Designing a nanobody against a bacterial tartrate dehydratase subunit

The target is a bacterial protein of the tartrate dehydratase beta subunit/class I fumarate hydratase family, possibly a single domain of it. The binder is a nanobody. All structures here are computed, and every effect on binding is an estimate that no experiment has checked.

Target sequence: MTEQRRLSLPLNRDELKTLAMGDACLLTGTMYMLRDAGHIRLLAELHEQGSLPYGLDGQAIFYAGPTPPSAGRPFGAVGPTTASRMDFAAPELYHAGIAATLGKGVRSDEVRQACIDTGSVYFVTTGGAAALLAKCVTSGEVVAYDDLGTEALRRIEVVDFPAFVGIDTAGACIYD

Starting nanobody: EVQLVESGGGLVQAGGSLRLSCVASGIGSGTYFMAWYRQPPGNERDWVATILFDLTDYADSVKGRFTVSRDNAKNTLYLQMNSLEPEDTATYYCWDEIREIWGQGTLVTVSS

In silico complex, binder last:
């Protein structure tokens, strides 16, 4: 289906199964921002303790870093980064319980397979919307790795945050 | 396969109005995350407007004169261009932000 979907975060596995590649979604609720260096830290902690830290089980990770606050908003822009840079980590994070990731561009076959194996999704957007995406973010706070600056783990609140299903739970991919 | 086809270009007098259409065909989300660009003769493509769901943004040179909109039932993106100036002369292209594909373009000529 290619209808507009309004979805509450966090998404559960039953809801994820209803999403089809190409679906246009508006997400409301809590999700997390994390970039390259933060993923290295997160994997190390996952390996040490055997489970996702910081309440990440069942949550969504948005591959982005913020710019300074602007116009009363917590961030001036929230531009997604190239998702394939996180492919080294994503399959393991999906298998550990991450329900969704959001970024731009193609993913590896290993990420696609992890979405199938775990009933998870990959949402796409582009950097051309960074200022528009920031309008959807109502709050944000660093929850870990604050020495990494813009690559720290952040919890953000979003309202009607636009996202498009890039890989669905059956492994169908918008780029195929 | 997604294809984008622009139409509605033509010759118009300065101060006039024109409405461009971009019909998206194929499988997927249609026109939710789309943009208009324009290429003046002998120049690079310049961003004109973006639409993402109900959010819109415009280049300063066209704010207040151009309006982007869509009709999802028809998988069609529109650009309403009012108060046209000779500097608006260009080939206008639609762009699918998600799939990163261009349309073929439609020529707009604004005479003084």
């Amino acid at each position: 289906m290619t209808e507009q979907r309004r979805l509450s975060l966090p998404l559960n596995r039953d809801e994820l199964k209803t999403l089809a590649m190409g679906d246009a979604c508006l997400l409301t609720g809590t999700m997390y921002m994390l970039r390259d260096a933060g993923h290295i830290r997160l994997l190390a902690e996952l390996h040490e303790q055997g489970s996702l830290p910081y309440g990440l089980d069942g949550q969504a990770i948005f591959y982005a870093g913020p710019t300074p606050p602007s116009a009363g908003r917590p961030f001036g822009a929230v531009g997604p980064t190239t998702a394939s840079r996180m492919d080294f980590a994503a399959p393991e994070l999906y298998h550990a319980g991450i329900a969704a990731t959001l970024g731009k561009g193609v993913r590896s076959d290993e990420v696609r397979q992890a979405c199938i194996d775990t009933g998870s999704v990959y949402f796409v957007t582009t950097g051309g919307a960074a200022a528009l995406l920031a309008k959807c973010v109502t709050s944000g706070e660093v929850v870990a790795y604050d020495d990494l600056g813009t690559e720290a783990l952040r919890r953000i609140e979003v309202v009607d945050f636009p996202a498009f299903v890039g890989i669905d739970t059956a492994g169908a991919c918008i780029y195929d | 396969e997604v294809q984008l086809v622009e139409s509605g270009g033509g010759l118009v007098q300065a101060g006039g109005s024109l409405r461009l259409s971009c019909v998206a065909s194929g499988i997927g989300s249609g026109t939710y995350f789309m943009a208009w660009y324009r290429q003046p003769p002998g120049n690079e493509r310049d961003w004109v407007a973006t639409i993402l769901f109900d959010l819109t943004d415009y280049a300063d040179s066209v704010k207040g004169r151009f309006t982007v909109s869509r009709d999802n039932a028809k998988n069609t993106l529109y650009l309403q261009m009012n108060s046209l100036e000779p500097e608006d002369t260009a080939t206008y292209y639609c762009w699918d932000e998600i799939r990163e594909i261009w349309g073929q373009g439609t020529l707009v000529t604004v005479s003084s």

Residues are numbered sequentially along each chain, not by an antibody scheme. The target's site is largely nonpolar, with A24, V124, P162 and F164 on strands, L132 on a helix, and Q4, T126 and I174 in loops. The nanobody meets it with its binding loops, CDR1, CDR2 and CDR3. Each variant is made from, and compared with, the best design so far, called the parent.

Q: What happens when F53Y adds a hydroxyl to a ring in the binder's CDR2?

A: The modelled interaction stays about the same, so F53 remains. Phenylalanine lies against target Q4, A24, C25, L26, P162 and F164. Tyrosine keeps most of that packing and hydrogen-bonds to the backbone of A24 and C25, but loses F164. The new bonds may only repay that loss and the cost of taking a hydroxyl out of water.

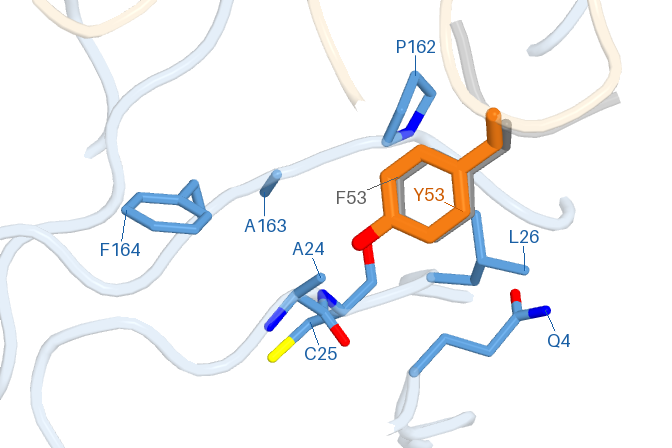
F53Y near target Q4, A24, C25 and F164, with the old side chain gray, the new one orange and target residues blue. The close-ups each come from a single predicted structure, whose polar contacts are dashed; some don't hold up in repeat predictions, and the text doesn't count them.

Q: How does L55F, an aromatic ring in place of a CDR2 leucine, fare?

A: Predicted strength hardly moves, and the parent stands. Either side chain rests on the target's helical L132. Elsewhere, binder Y32 gains a hydrogen bond to the backbone of target Q4 while binder E97 loses its bond to target T126, changes that may cancel.

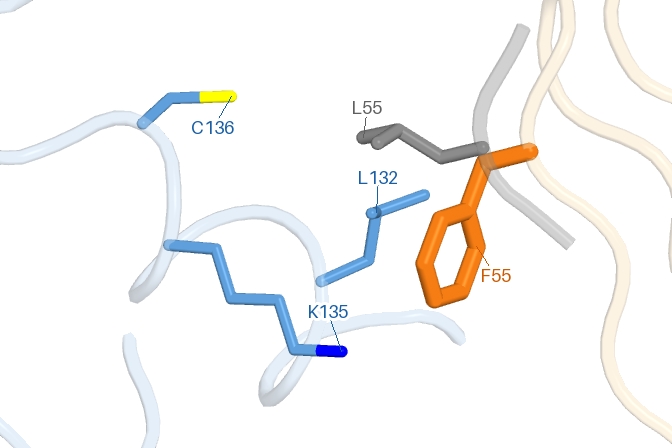
L55F beside target L132, K135 and C136.

Q: In CDR3, E97L trades an acid for a hydrocarbon. What follows?

A: The modelled interaction gets stronger, and this variant becomes the parent. Glutamate hydrogen-bonds to target T126, whereas leucine packs against it. Neighbours shift too, with binder F33 leaving target A129 for P162 and A163. A plausible reading is that partly burying a charge costs more than its hydrogen bond returns.

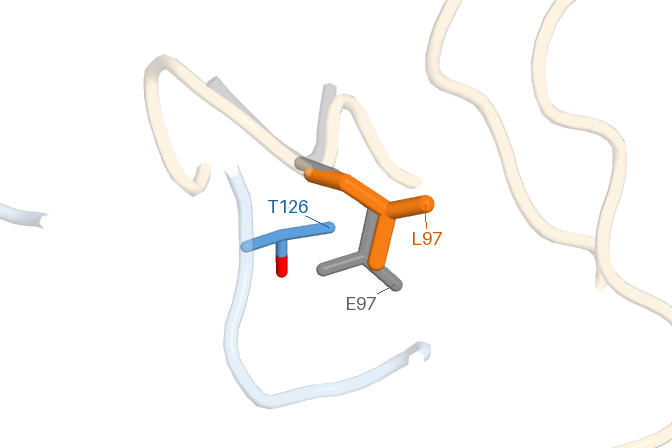
E97L beside target T126.

Q: Next door, I98L merely moves a side-chain branch. Does that matter?

A: Yes, the modelled interaction weakens, and I98 stays. Isoleucine touches target V124, T125 and F164; leucine keeps V124 and F164 but exchanges T125 for I174. Since the two are alike in size and greasiness, shape probably makes the difference.

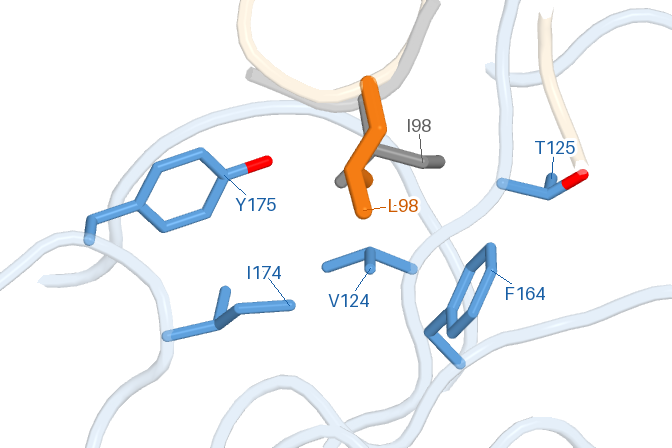
I98L among target V124, T125, F164 and I174.

Q: And what of I98N, a polar amide at the same position?

A: This variant is far weaker in the model and is dropped. Asparagine retains target F164 but loses V124 and T125, and added packing by binder F33 and L97 does not compensate. An amide likely pays to shed its water here without finding a polar partner.

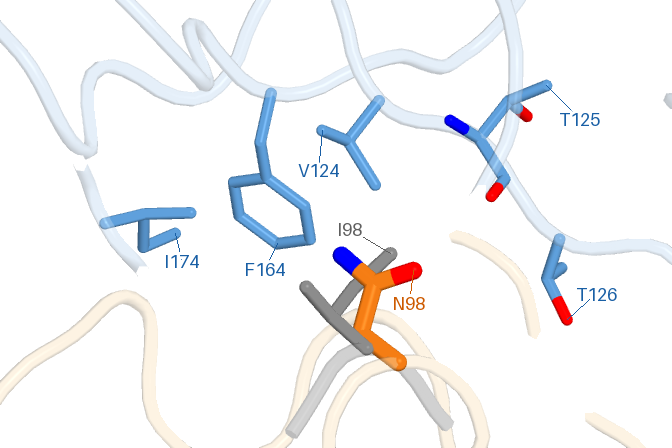
I98N with target V124, T125, T126 and F164.

Q: Turning to CDR1, what does the positive charge of Y32R do?

A: It weakens the modelled interaction, so tyrosine is kept. Tyrosine lies on target Q4 and A24, while arginine contacts A24 and F164 and forms a salt bridge with target E3. The contacts alone do not explain the decline, though salt bridges open to water often contribute little.

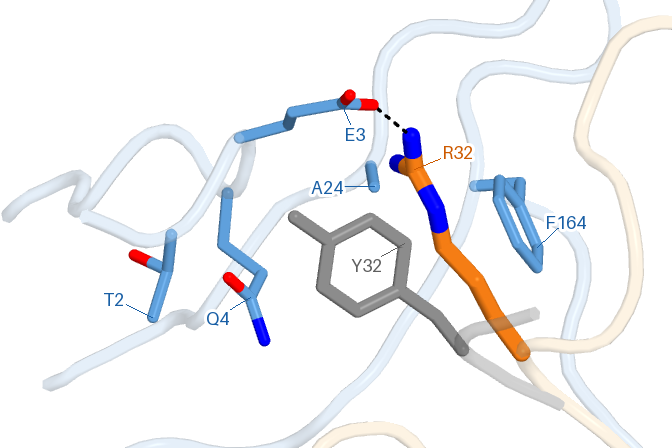
Y32R near target E3, Q4, A24 and F164.

Q: Suppose the same tyrosine shrinks to serine, as in Y32S?

A: Again the modelled interaction is weaker than the parent's, and the mutation is discarded. Packing against target Q4 and A24 disappears, and serine finds no lasting contact, presumably because it is too short to reach.

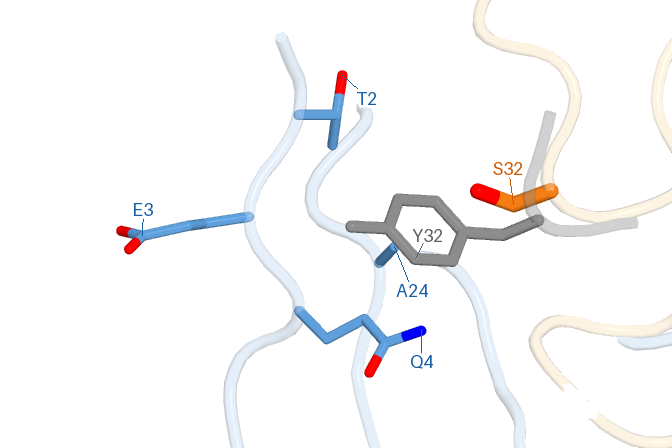
Y32S with target T2, E3, Q4 and A24.

Q: What if Y32N in CDR1 and F53S in CDR2 arrive together?

A: The pair makes the modelled interaction weaker, and neither is carried forward. Binder N32 touches target A24 but not Q4. Binder S53 hydrogen-bonds to Q4 but gives up the ring's broad contact with target A24, C25, L26 and P162. Lost aromatic packing is a likely cause, though each mutation's share is unknown.

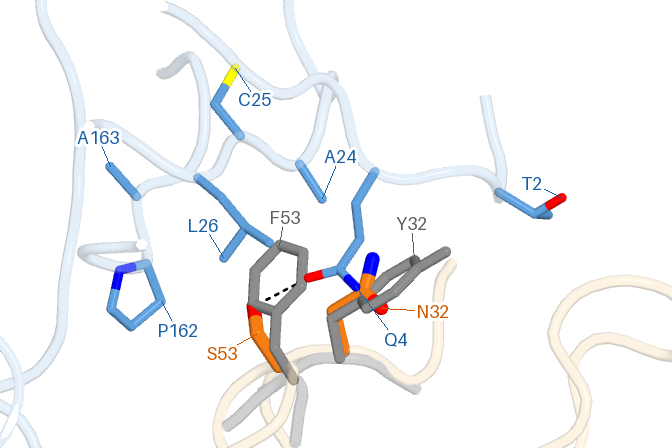
Y32N and F53S near target Q4, A24, C25, L26 and P162.

Q: Back in CDR3, how does L97D, with a shorter acid than the original, compare?

A: The computed interaction gets weaker, so L97 stays. Aspartate replaces leucine's packing on target T126 with a hydrogen bond, and binder F33 withdraws from target P162 and A163. Both acids bond to T126 and both trail leucine, which suggests that this spot prefers a nonpolar side chain to a negative charge.

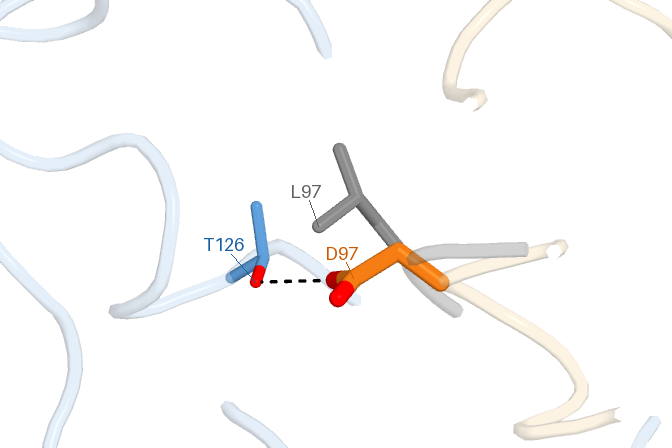
L97D beside target T126.

Q: R99F swaps a CDR3 arginine for an aromatic ring. Which way does it go?

A: Toward a stronger modelled interaction, and F99 joins L97 in the parent. Arginine contacts target F164 and I174, phenylalanine only I174, so added contacts are not the explanation. Perhaps an uncharged ring is simply easier to settle against that hydrophobic isoleucine.

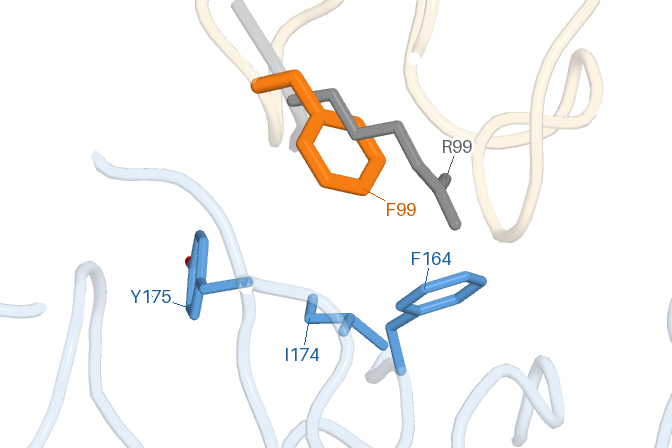
R99F near target F164, I174 and Y175.

Q: What comes of L55D, which places an acid in CDR2?

A: The modelled interaction becomes much weaker, and the parent keeps L55. Where leucine sits against target L132, aspartate only grazes L132 and C136. It probably suffers both from lost packing and from holding a charge beside a nonpolar part of the helix.

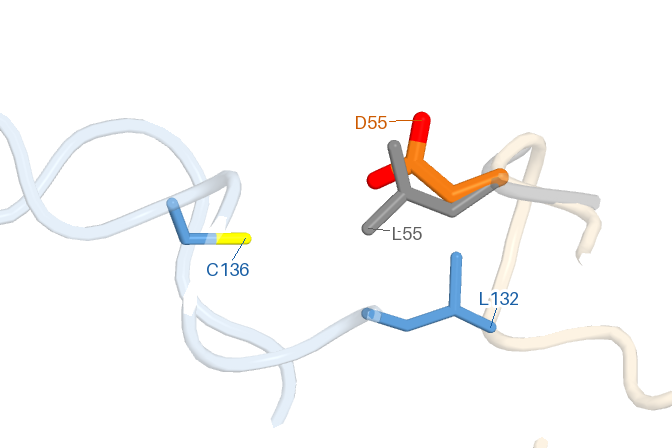
L55D beside target L132 and C136.

Q: How about two conservative mutations at once, T56S in CDR2 and F99Y in CDR3?

A: Together they weaken the predicted interaction, and both are left behind. Binder T56 just brushes target L132 and K135, and serine brushes only L132. Binder Y99 trades packing on target I174 for a hydrogen bond to its backbone and contact with target Y175. That larger rearrangement makes F99Y a suspect, but this variant cannot separate the two.

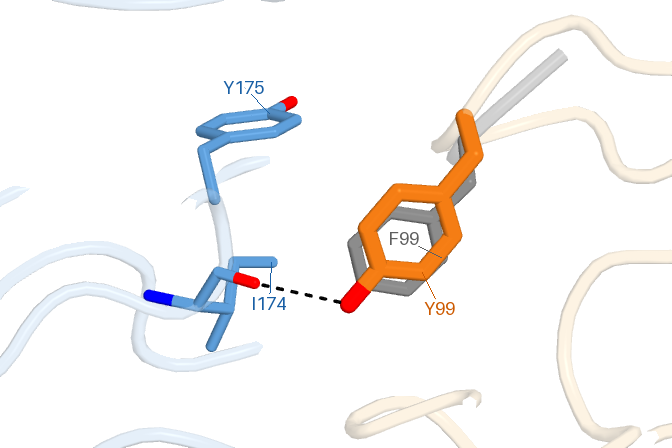
F99Y beside target I174 and Y175.

Q: G28I and S29T enlarge adjacent CDR1 residues. What is the result?

A: A stronger modelled interaction, so both enter the parent. Binder G28 and S29 scarcely reach target F164. Now I28 packs against target M21, G22 and I174, T29 settles on F164, and binder Y32 gains contact with F164 and a hydrogen bond to the backbone of target T2. Covering more nonpolar surface likely helps, with the credit belonging to the pair.

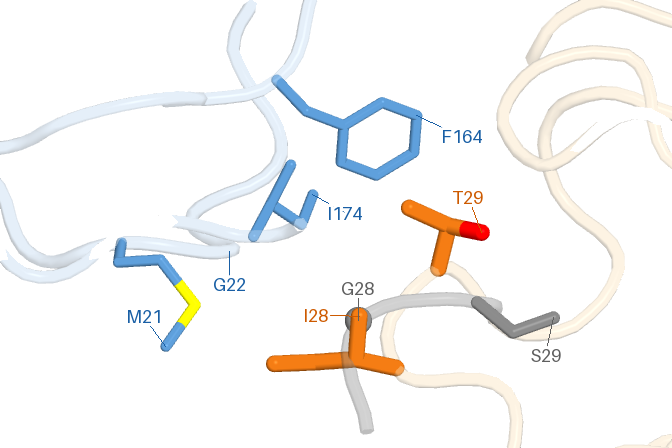
G28I and S29T with target M21, G22, F164 and I174.

Q: Does a larger ring in CDR1, Y32W, change anything?

A: The modelled interaction is essentially level, and Y32 is retained. Tryptophan keeps packing on target T2 and F164 and picks up Q4, but loses A24 and the backbone hydrogen bond to T2. Set beside arginine and serine, this suggests that a large aromatic surface matters more here than any particular polar bond.

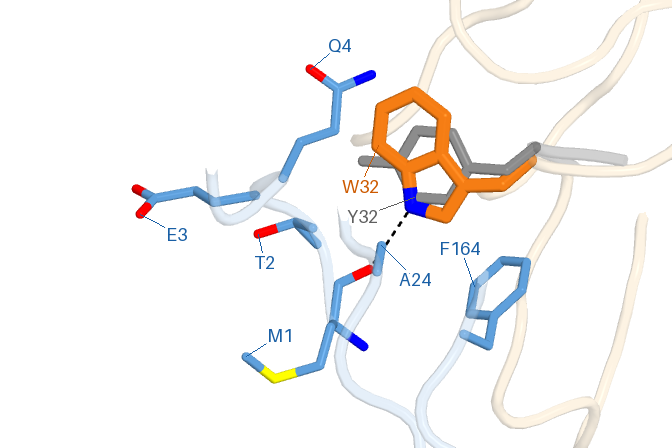
Y32W near target T2, Q4, A24 and F164.

Q: What happens when L55G removes a CDR2 side chain altogether?

A: In the model the interaction weakens, so leucine stays. Its packing on target L132 and P162 dwindles to a faint touch of L132, although binder I98 gains target Y175. The drop is smaller than for aspartate in an earlier parent, consistent with charge adding a penalty beyond lost packing.

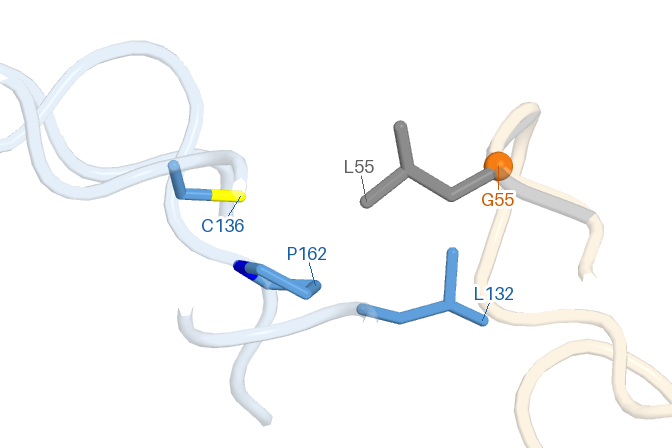
L55G with target L132, C136 and P162.

Q: And T56M, which gives the neighbouring residue a longer, flexible side chain?

A: It makes no appreciable difference to the modelled interaction, and the parent is unchanged. Methionine, like threonine, only skims target L132 and K135. This position seems to lie at the rim, where extra length finds little to hold.

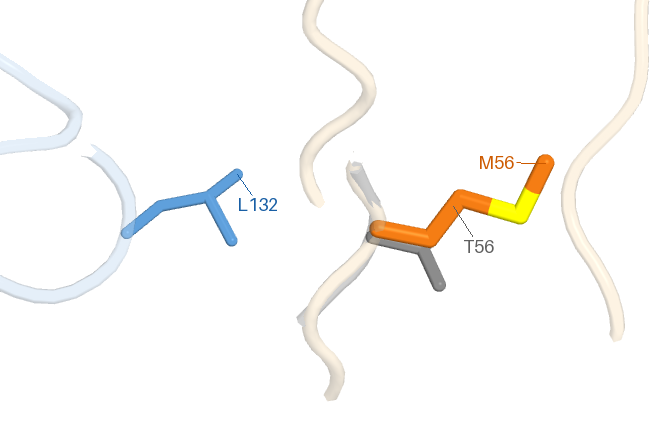
T56M beside target L132.

The best design overall carries G28I, S29T, E97L and R99F. Its modelled interaction is far stronger than the starting nanobody's, and its interface is predicted with confidence.

Final nanobody: EVQLVESGGGLVQAGGSLRLSCVASGIITGTYFMAWYRQPPGNERDWVATILFDLTDYADSVKGRFTVSRDNAKNTLYLQMNSLEPEDTATYYCWDLIFEIWGQGTLVTVSS

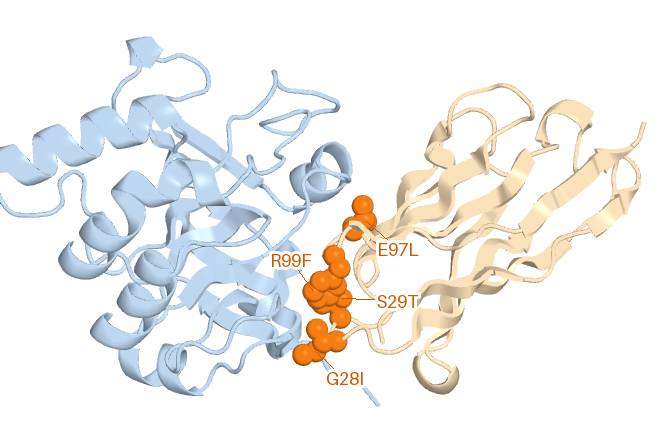
The final complex, with the target pale blue, the binder pale orange and side chains that differ from the start as orange spheres.

For this target, the predictions favor well-fitted nonpolar packing from all three loops. In CDR3, that means leucine at 97 against target T126, isoleucine at 98 against target V124, T125 and F164, and phenylalanine at 99 against target I174 and Y175. Binder L97 even hydrogen-bonds to T126 through its own backbone in the final model, with no acid needed.

In CDR2, they favor an aromatic ring at 53 over the target's strands, and leucine or phenylalanine at 55 against target L132. In CDR1, they favor a large aromatic at 32 and the I28 and T29 pair, which spans target M21, G22, I174 and F164. Binder F33 and L52 also pack broadly, but their preferences are untested.

The predictions argue against acids at binder positions 55 and 97, glycine at 55, serine or arginine at 32, small polar residues at 32 and 53 together, and a polar or differently branched residue at 98. Here, a new hydrogen bond or salt bridge is not expected to strengthen binding when it displaces good packing.